Researcher: A tyrosine in a loop of the co-chaperonin GroES sits among several residues of an antibody Fv, our starting binder.

The target sequence is: MKLRPLHDRVVIRRSEEETKTAGGIVLPGSAAEKPNRGEVVAVGTGRVLDNGEVRALAVKVGDKVVFGPYSGSNTVKVDGEDLLVMSENEILAVVEA

The starting Fv is: VH: QVQLVQSGAEVKKPGSSVKVSCKASGGSIRNFPISWVRQAPGQGLEWMGWINAFNGGTNYAQKFQGRVIITADESSNTAYMELNSLKSEDTAVYYCAKVGGDESSGNPFDYGVGLDIWGQGTMVTVSS VL: DIVLTQTPLSLPVSLGDQASISCRSSQSYVDQFGFDQLHWYLQKPGQSPKLLIYKASNRFSGVPDRFSGSGSGTDFTLKISRVEAEDLGVYFCSQEGYRGIFTFGAGTKLELK

Predicted starting complex, target first:
Amino acid sequence: MKLRPLHDRVVIRRSEEETKTAGGIVLPGSAAEKPNRGEVVAVGTGRVLDNGEVRALAVKVGDKVVFGPYSGSNTVKVDGEDLLVMSENEILAVVEA
Amino acid sequence: QVQLVQSGAEVKKPGSSVKVSCKASGGSIRNFPISWVRQAPGQGLEWMGWINAFNGGTNYAQKFQGRVIITADESSNTAYMELNSLKSEDTAVYYCAKVGGDESSGNPFDYGVGLDIWGQGTMVTVSS
Amino acid sequence: DIVLTQTPLSLPVSLGDQASISCRSSQSYVDQFGFDQLHWYLQKPGQSPKLLIYKASNRFSGVPDRFSGSGSGTDFTLKISRVEAEDLGVYFCSQEGYRGIFTFGAGTKLELK
């Protein structure tokens, strides 16, 4: 099942990050809270401007992105995976190689 | 300059509910999340949850999941925290606080500077 | 779940002393940009908490330069180079987690001897 975001919305899969204890022991990924980073897995057609024009989004499928801790109104479960849906405006940066 | 003003003190019986208001001025609550933190007498600070009126998102501490409801009314520029099924251990001062943004970034969604503006607190006493 | 351990819980001082407060996190945590999201607050008697230091070492606007924060990973320190009477109260460290979850230390009471 795939999500198709509308307009300026973007679907993001959050990254996994290893967590270390105070003693330096690496916890399993399932014990760690997911970081505010992810990969774009779907994009909307663009932002509709006040004059009716559609401006293309600044991100594309496959982009690695960072976003804030308060981004995305809801998670959506697709095939047992939690995905974020957010406005393009809530994405802070694309991580480039 | 953003300010947060909370509703007045309340005395409640066990099993009842309380709804505390947090009115913002100097800025729209659409522009910053509001977080709720409580402090029992003589105790430390305990995070309860937040609301982001921009996207409608909420997040609640697991301890309060199912008992707390946090809402926002953009027309009155006011956030609310409702705590249900009150017990004597819910006696505390309840604070609302603004999630701070990094002013230098130019991006209104670049949060992560902590809770920069706090309301004055609302004492809720739960006694029989 | 993250636990923040503050030491000491009570710190008696004379005015003019240097003060040092420790906060240790049970787990390392950094934000989406790789910065420690460890903050310090002061709660003066009868008042709401006020932000002092954010992201381990940045002074919030209006905070005197006698306050400094340092540390990374799991170990953090707040220092006051010369304690003044207005600095008395309870200091809390706090970690701002990924979905905006805040954890607070138990507090350190800075008080006169």

What surrounds that tyrosine?

Modeller: Target Y70 lies against HC P33, W50, V99 and Y111, and hydrogen-bonds to LC E96. HC and LC are the binder's heavy and light chains, each numbered sequentially. All structures here are computed, and every outcome is a prediction from a modelled interface, not a measurement.

Researcher: Does HC N55->S, in CDR-H2, favour binding or disfavour it?

Modeller: Disfavours it, by prediction. The asparagine hydrogen-bonds to target E90 and the backbone of Y70. Serine may be too short to span them, though this variant has no reliable placement to inspect.

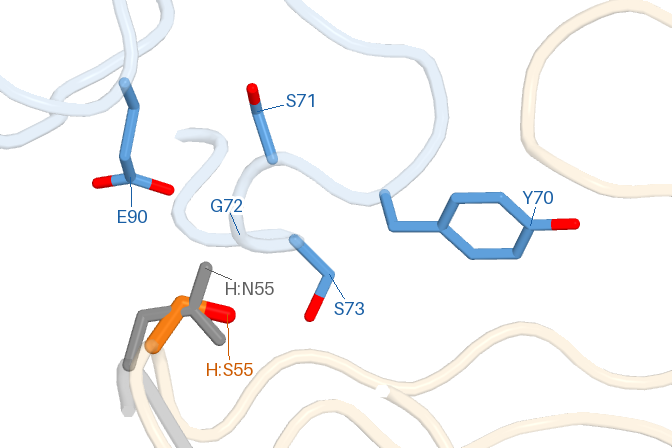
HC N55->S near target Y70 and E90, with the old side chain gray, the new one orange and target residues blue. Dashes in these pictures mark polar contacts in a single prediction; the text counts only contacts that most of the models share.

Researcher: Could LC Y98->R + R99->Y, in CDR-L3, boost affinity?

Modeller: Yes, it likely boosts binding. At 98, a hydrogen bond to target E17 becomes a salt bridge, and arginine also bonds to the backbone of target E33. At 99, the old arginine sits near target R14, a like charge; tyrosine instead rests against E33 and bonds to the K34 backbone. Better charge matching plausibly outweighs lost CDR-L1 contacts with target T19, K20 and A22, but neither mutation gets sole credit. This becomes the parent sequence, the running best.

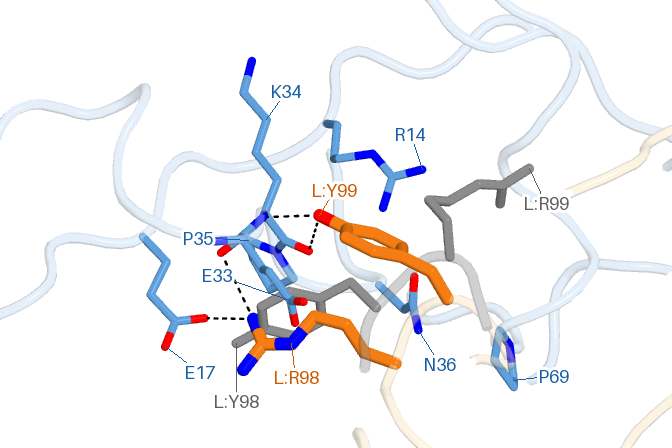
LC Y98->R + R99->Y with target R14, E17, E33 and K34.

Researcher: What's HC N55->H likely to do to binding?

Modeller: Likely diminish it sharply. In the parent sequence, N55 bonds to target Y70 and E90, and through its backbone to N74. With histidine, no dependable arrangement emerges. Since both a smaller and a larger polar residue fail, the amide's size and geometry probably matter.

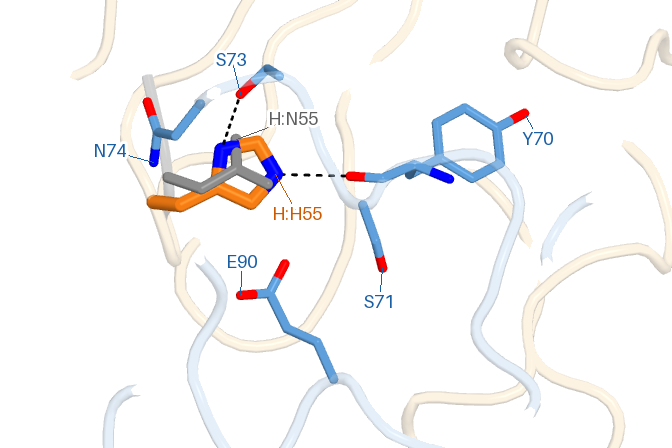
HC N55->H beside target Y70, N74 and E90.

Researcher: Does LC Y29->H, in CDR-L1, favour binding or disfavour it?

Modeller: Neither, the prediction suggests. Tyrosine only grazes target N36, and histidine only grazes E33. Nearby, LC Q32 trades a bond to the target F67 backbone for contact with L92. The parent sequence stands.

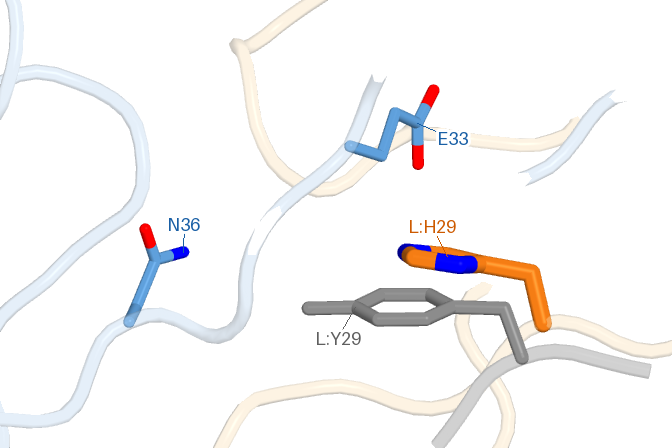
LC Y29->H with target E33 and N36.

Researcher: Could HC N107->I, in CDR-H3, strengthen binding?

Modeller: No, binding likely stays level. Asparagine skims target N89, I91 and L92, while isoleucine skims just L92. A hydrophobic side chain presumably needs closer contact to pay off, so N107 stays.

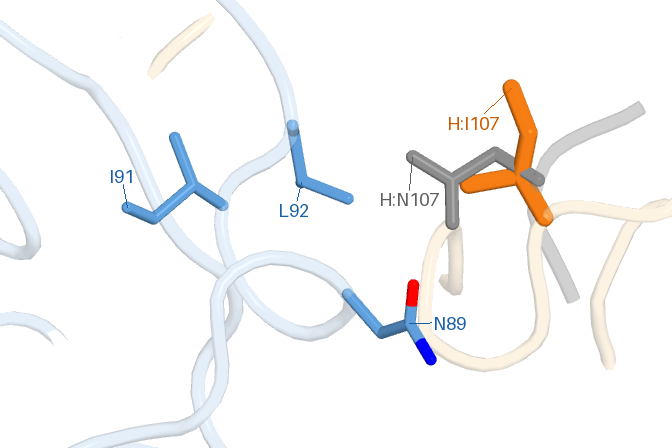
HC N107->I near target N89, I91 and L92.

Researcher: What's HC Y111->F, in the same loop, likely to do?

Modeller: Likely enhance binding. Both rings lie against target Y70, so the contacts don't explain the gain. The hydroxyl has no evident target partner, and removing it may avoid the cost of shielding a polar group from water. F111 joins the parent sequence.

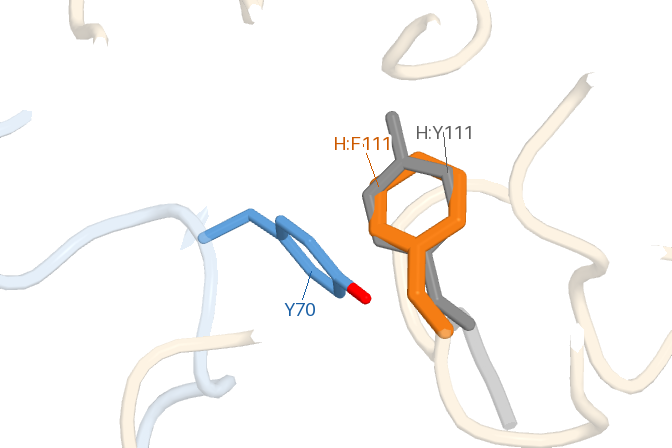
HC Y111->F against target Y70.

Researcher: Does LC Q32->K, in CDR-L1, help binding or hurt it?

Modeller: It is predicted to hurt. Glutamine rests on target V66; lysine touches V66 and L92, and HC D110 also gains contact with L92. Despite the added contact, a charge may be unwelcome beside these hydrophobic residues.

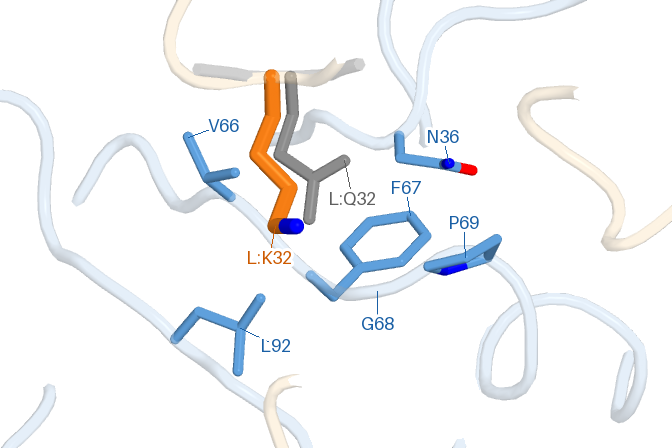
LC Q32->K with target V66, F67 and L92.

Researcher: Could HC T58->L + LC R98->Y boost affinity?

Modeller: No, it likely reduces binding. HC 58, in CDR-H2, only brushes target S73 either way. At LC 98, tyrosine hydrogen-bonds to target E17 and lies along E33, K34 and P35, but loses the salt bridge that arginine makes here with E33. I suspect the lost charge, although the mutations aren't separated.

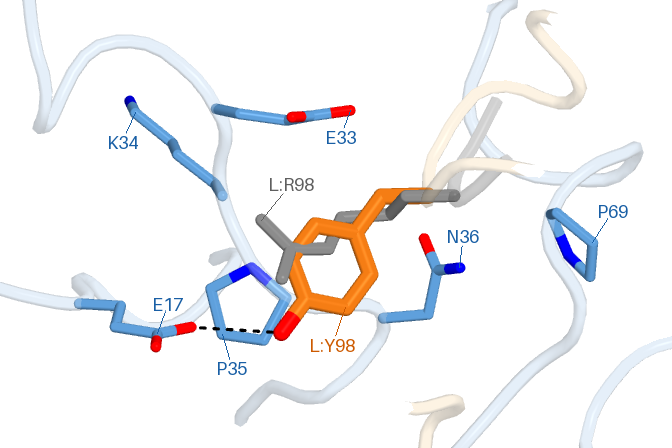
LC R98->Y with target E17, E33, K34 and P35.

Researcher: What's HC G101->N, in CDR-H3, likely to do to binding?

Modeller: Likely enhance it. Neither residue keeps steady contact with the target, so the interface offers no direct explanation. Replacing a flexible glycine might steady the loop, but that is conjecture. N101 enters the parent sequence.

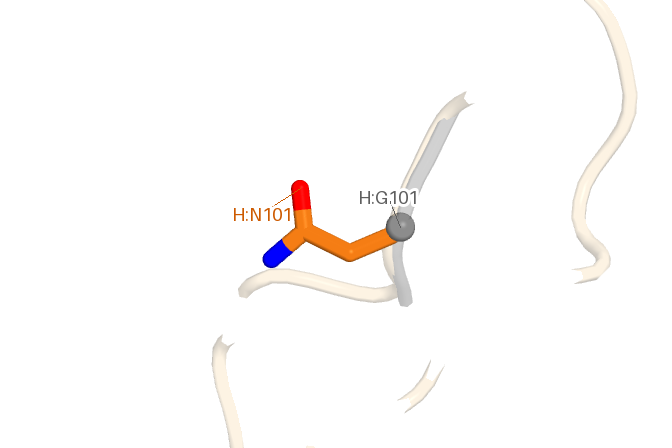
HC G101->N, with no target residue close enough to draw.

Researcher: Does HC D110->N, further along that loop, favour binding or disfavour it?

Modeller: Neither, as modelled. Both side chains lie against target L92, and LC R98 picks up contact with target K34. Their similar shapes seem to matter more than charge here. D110 is kept.

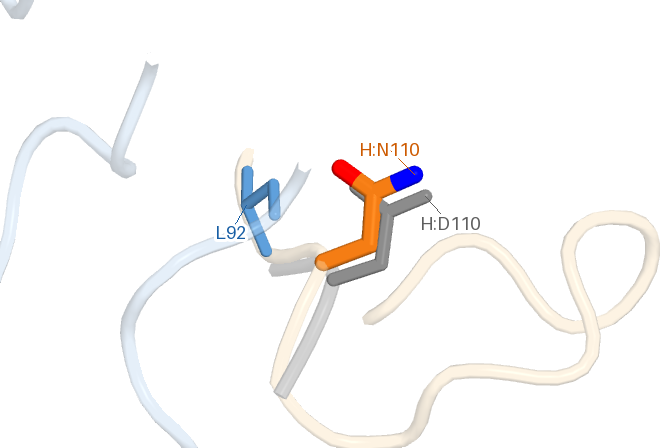
HC D110->N against target L92.

Researcher: Could HC T58->R improve binding?

Modeller: No, binding likely stays level. Arginine, like threonine, makes only glancing contact with target S73 and finds no acidic partner. The parent sequence keeps threonine.

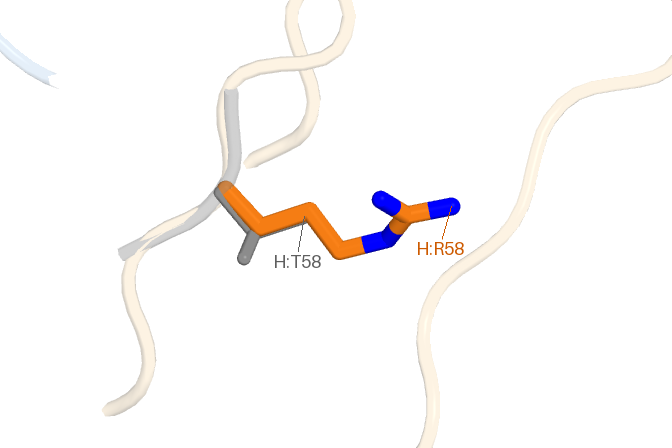
HC T58->R, with no target residue within drawing range.

Researcher: What's HC V99->A + LC F35->Y likely to do?

Modeller: Likely nothing. In CDR-H3, alanine still touches target Y70 as valine does, and HC N52 gains contact with that residue, perhaps compensating for the smaller side chain. LC 35, in CDR-L1, has no lasting target contact with either ring. Neither mutation is carried forward.

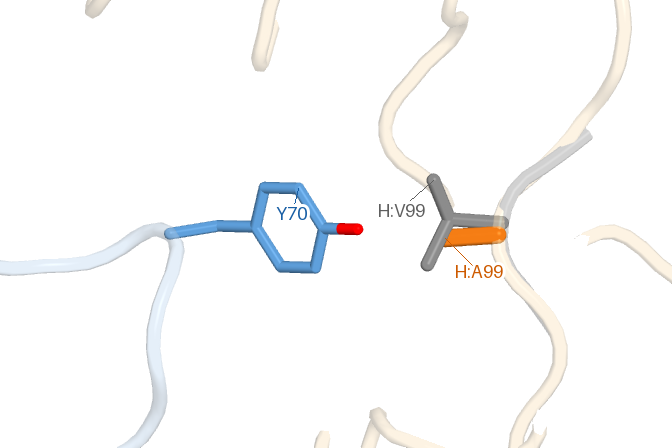
HC V99->A beside target Y70.

Researcher: Does HC F109->G, in CDR-H3, favour binding or disfavour it?

Modeller: Strongly disfavours it, by prediction. The phenyl ring presses against target N89, whereas glycine merely brushes L92. Losing that broad surface probably costs packing, and glycine may also loosen the loop.

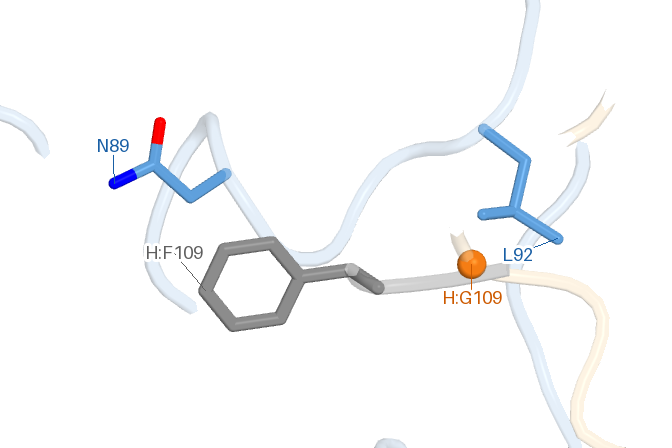
HC F109->G with target N89 and L92.

Researcher: Could HC G57->K, in CDR-H2, boost affinity?

Modeller: No, it likely reduces binding greatly. Glycine skims target S73, and lysine skims S71 and G72. LC E96 gains contact with target Y70, but HC N55 loses its backbone bond to N74. Glycine may permit a loop shape or close approach that lysine disturbs.

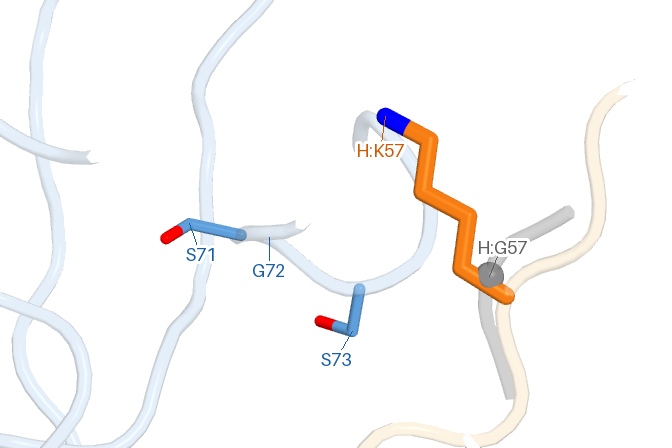
HC G57->K near target S71, G72 and S73.

Researcher: What's HC T58->R + LC R98->Q likely to do to binding?

Modeller: Likely diminish it. HC 58 still only grazes target S73. Glutamine at LC 98 bonds to target N36 and the K34 backbone, but gives up the E17 salt bridge and the E33 contacts, while LC Y99 loses its own bond to K34. Because HC T58->R alone is about neutral, LC R98->Q is the probable cause.

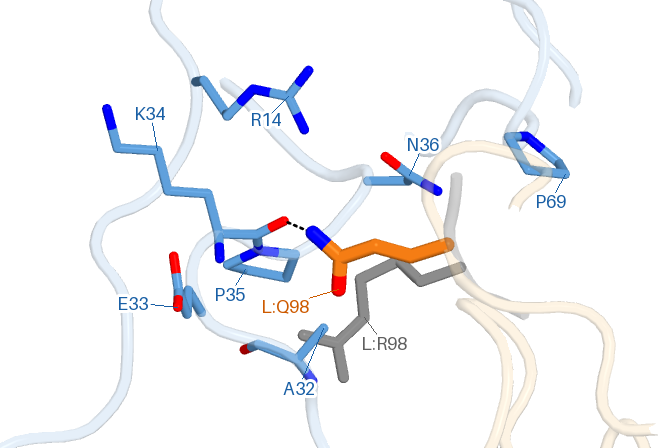
LC R98->Q with target E33, K34 and N36.

Researcher: Does HC F109->N favour binding or disfavour it?

Modeller: The prediction goes against it. Asparagine replaces the ring's packing against target N89 with a hydrogen bond to that residue's backbone. The loss is milder than with glycine, but a polar contact apparently cannot replace the ring's surface.

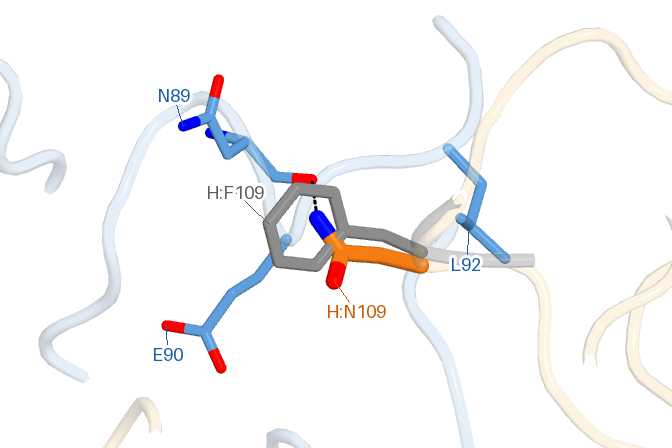
HC F109->N beside target N89, E90 and L92.

Researcher: Could LC R98->Q + G100->A, both in CDR-L3, strengthen binding?

Modeller: No, it likely reduces binding. Alanine settles against target P69 and Y70, which glycine hardly reaches. Glutamine touches E33 and bonds to the K34 backbone, but the E17 salt bridge goes, as does LC Y99's contact with E33. This fits a need for positive charge at 98, though alanine's own effect is unknown.

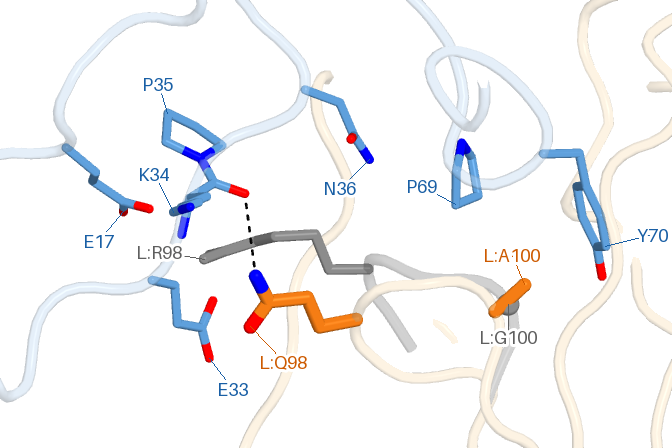
LC R98->Q + G100->A with target E17, E33, P69 and Y70.

Researcher: Which design comes out best overall?

Modeller: The one carrying HC G101->N + Y111->F and LC Y98->R + R99->Y. It is predicted to bind far better than the start, with moderate confidence in the modelled interface.

Its sequence is: VH: QVQLVQSGAEVKKPGSSVKVSCKASGGSIRNFPISWVRQAPGQGLEWMGWINAFNGGTNYAQKFQGRVIITADESSNTAYMELNSLKSEDTAVYYCAKVGNDESSGNPFDFGVGLDIWGQGTMVTVSS VL: DIVLTQTPLSLPVSLGDQASISCRSSQSYVDQFGFDQLHWYLQKPGQSPKLLIYKASNRFSGVPDRFSGSGSGTDFTLKISRVEAEDLGVYFCSQEGRYGIFTFGAGTKLELK

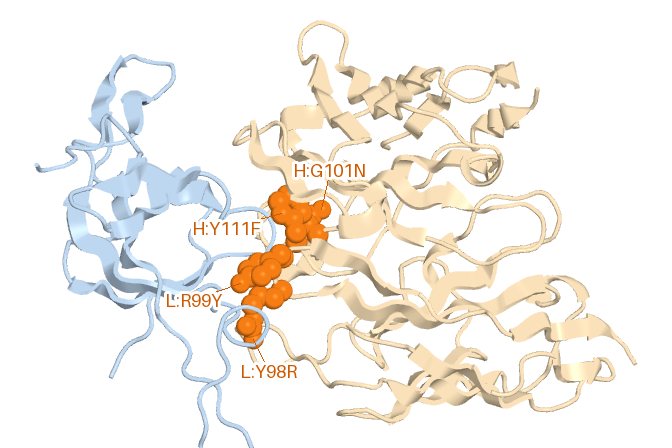
The whole final complex, target pale blue and binder pale orange, with side chains that differ from the start as orange spheres.

Researcher: What does this target want from a binder?

Modeller: The predictions favour a largely hydrophobic cradle for target Y70, from HC P33, W50, V99 and F111, with hydrogen bonds from HC N52 and LC E96. They favour asparagine at HC 55, linking target Y70 and E90, and a phenyl ring at HC 109 against target N89. Acidic target E17 and E33 suit arginine at LC 98, paired with tyrosine at LC 99. Target V66 and L92 appear to prefer uncharged neighbours at LC 32 and 33, and asparagine at HC 101 helps for unclear reasons.

Changes tried at lightly engaged positions such as LC 29 and HC 107 offer little. The predictions argue against resizing HC N55, removing the HC F109 ring, neutralising LC R98, or putting lysine at LC 32 or in place of HC G57.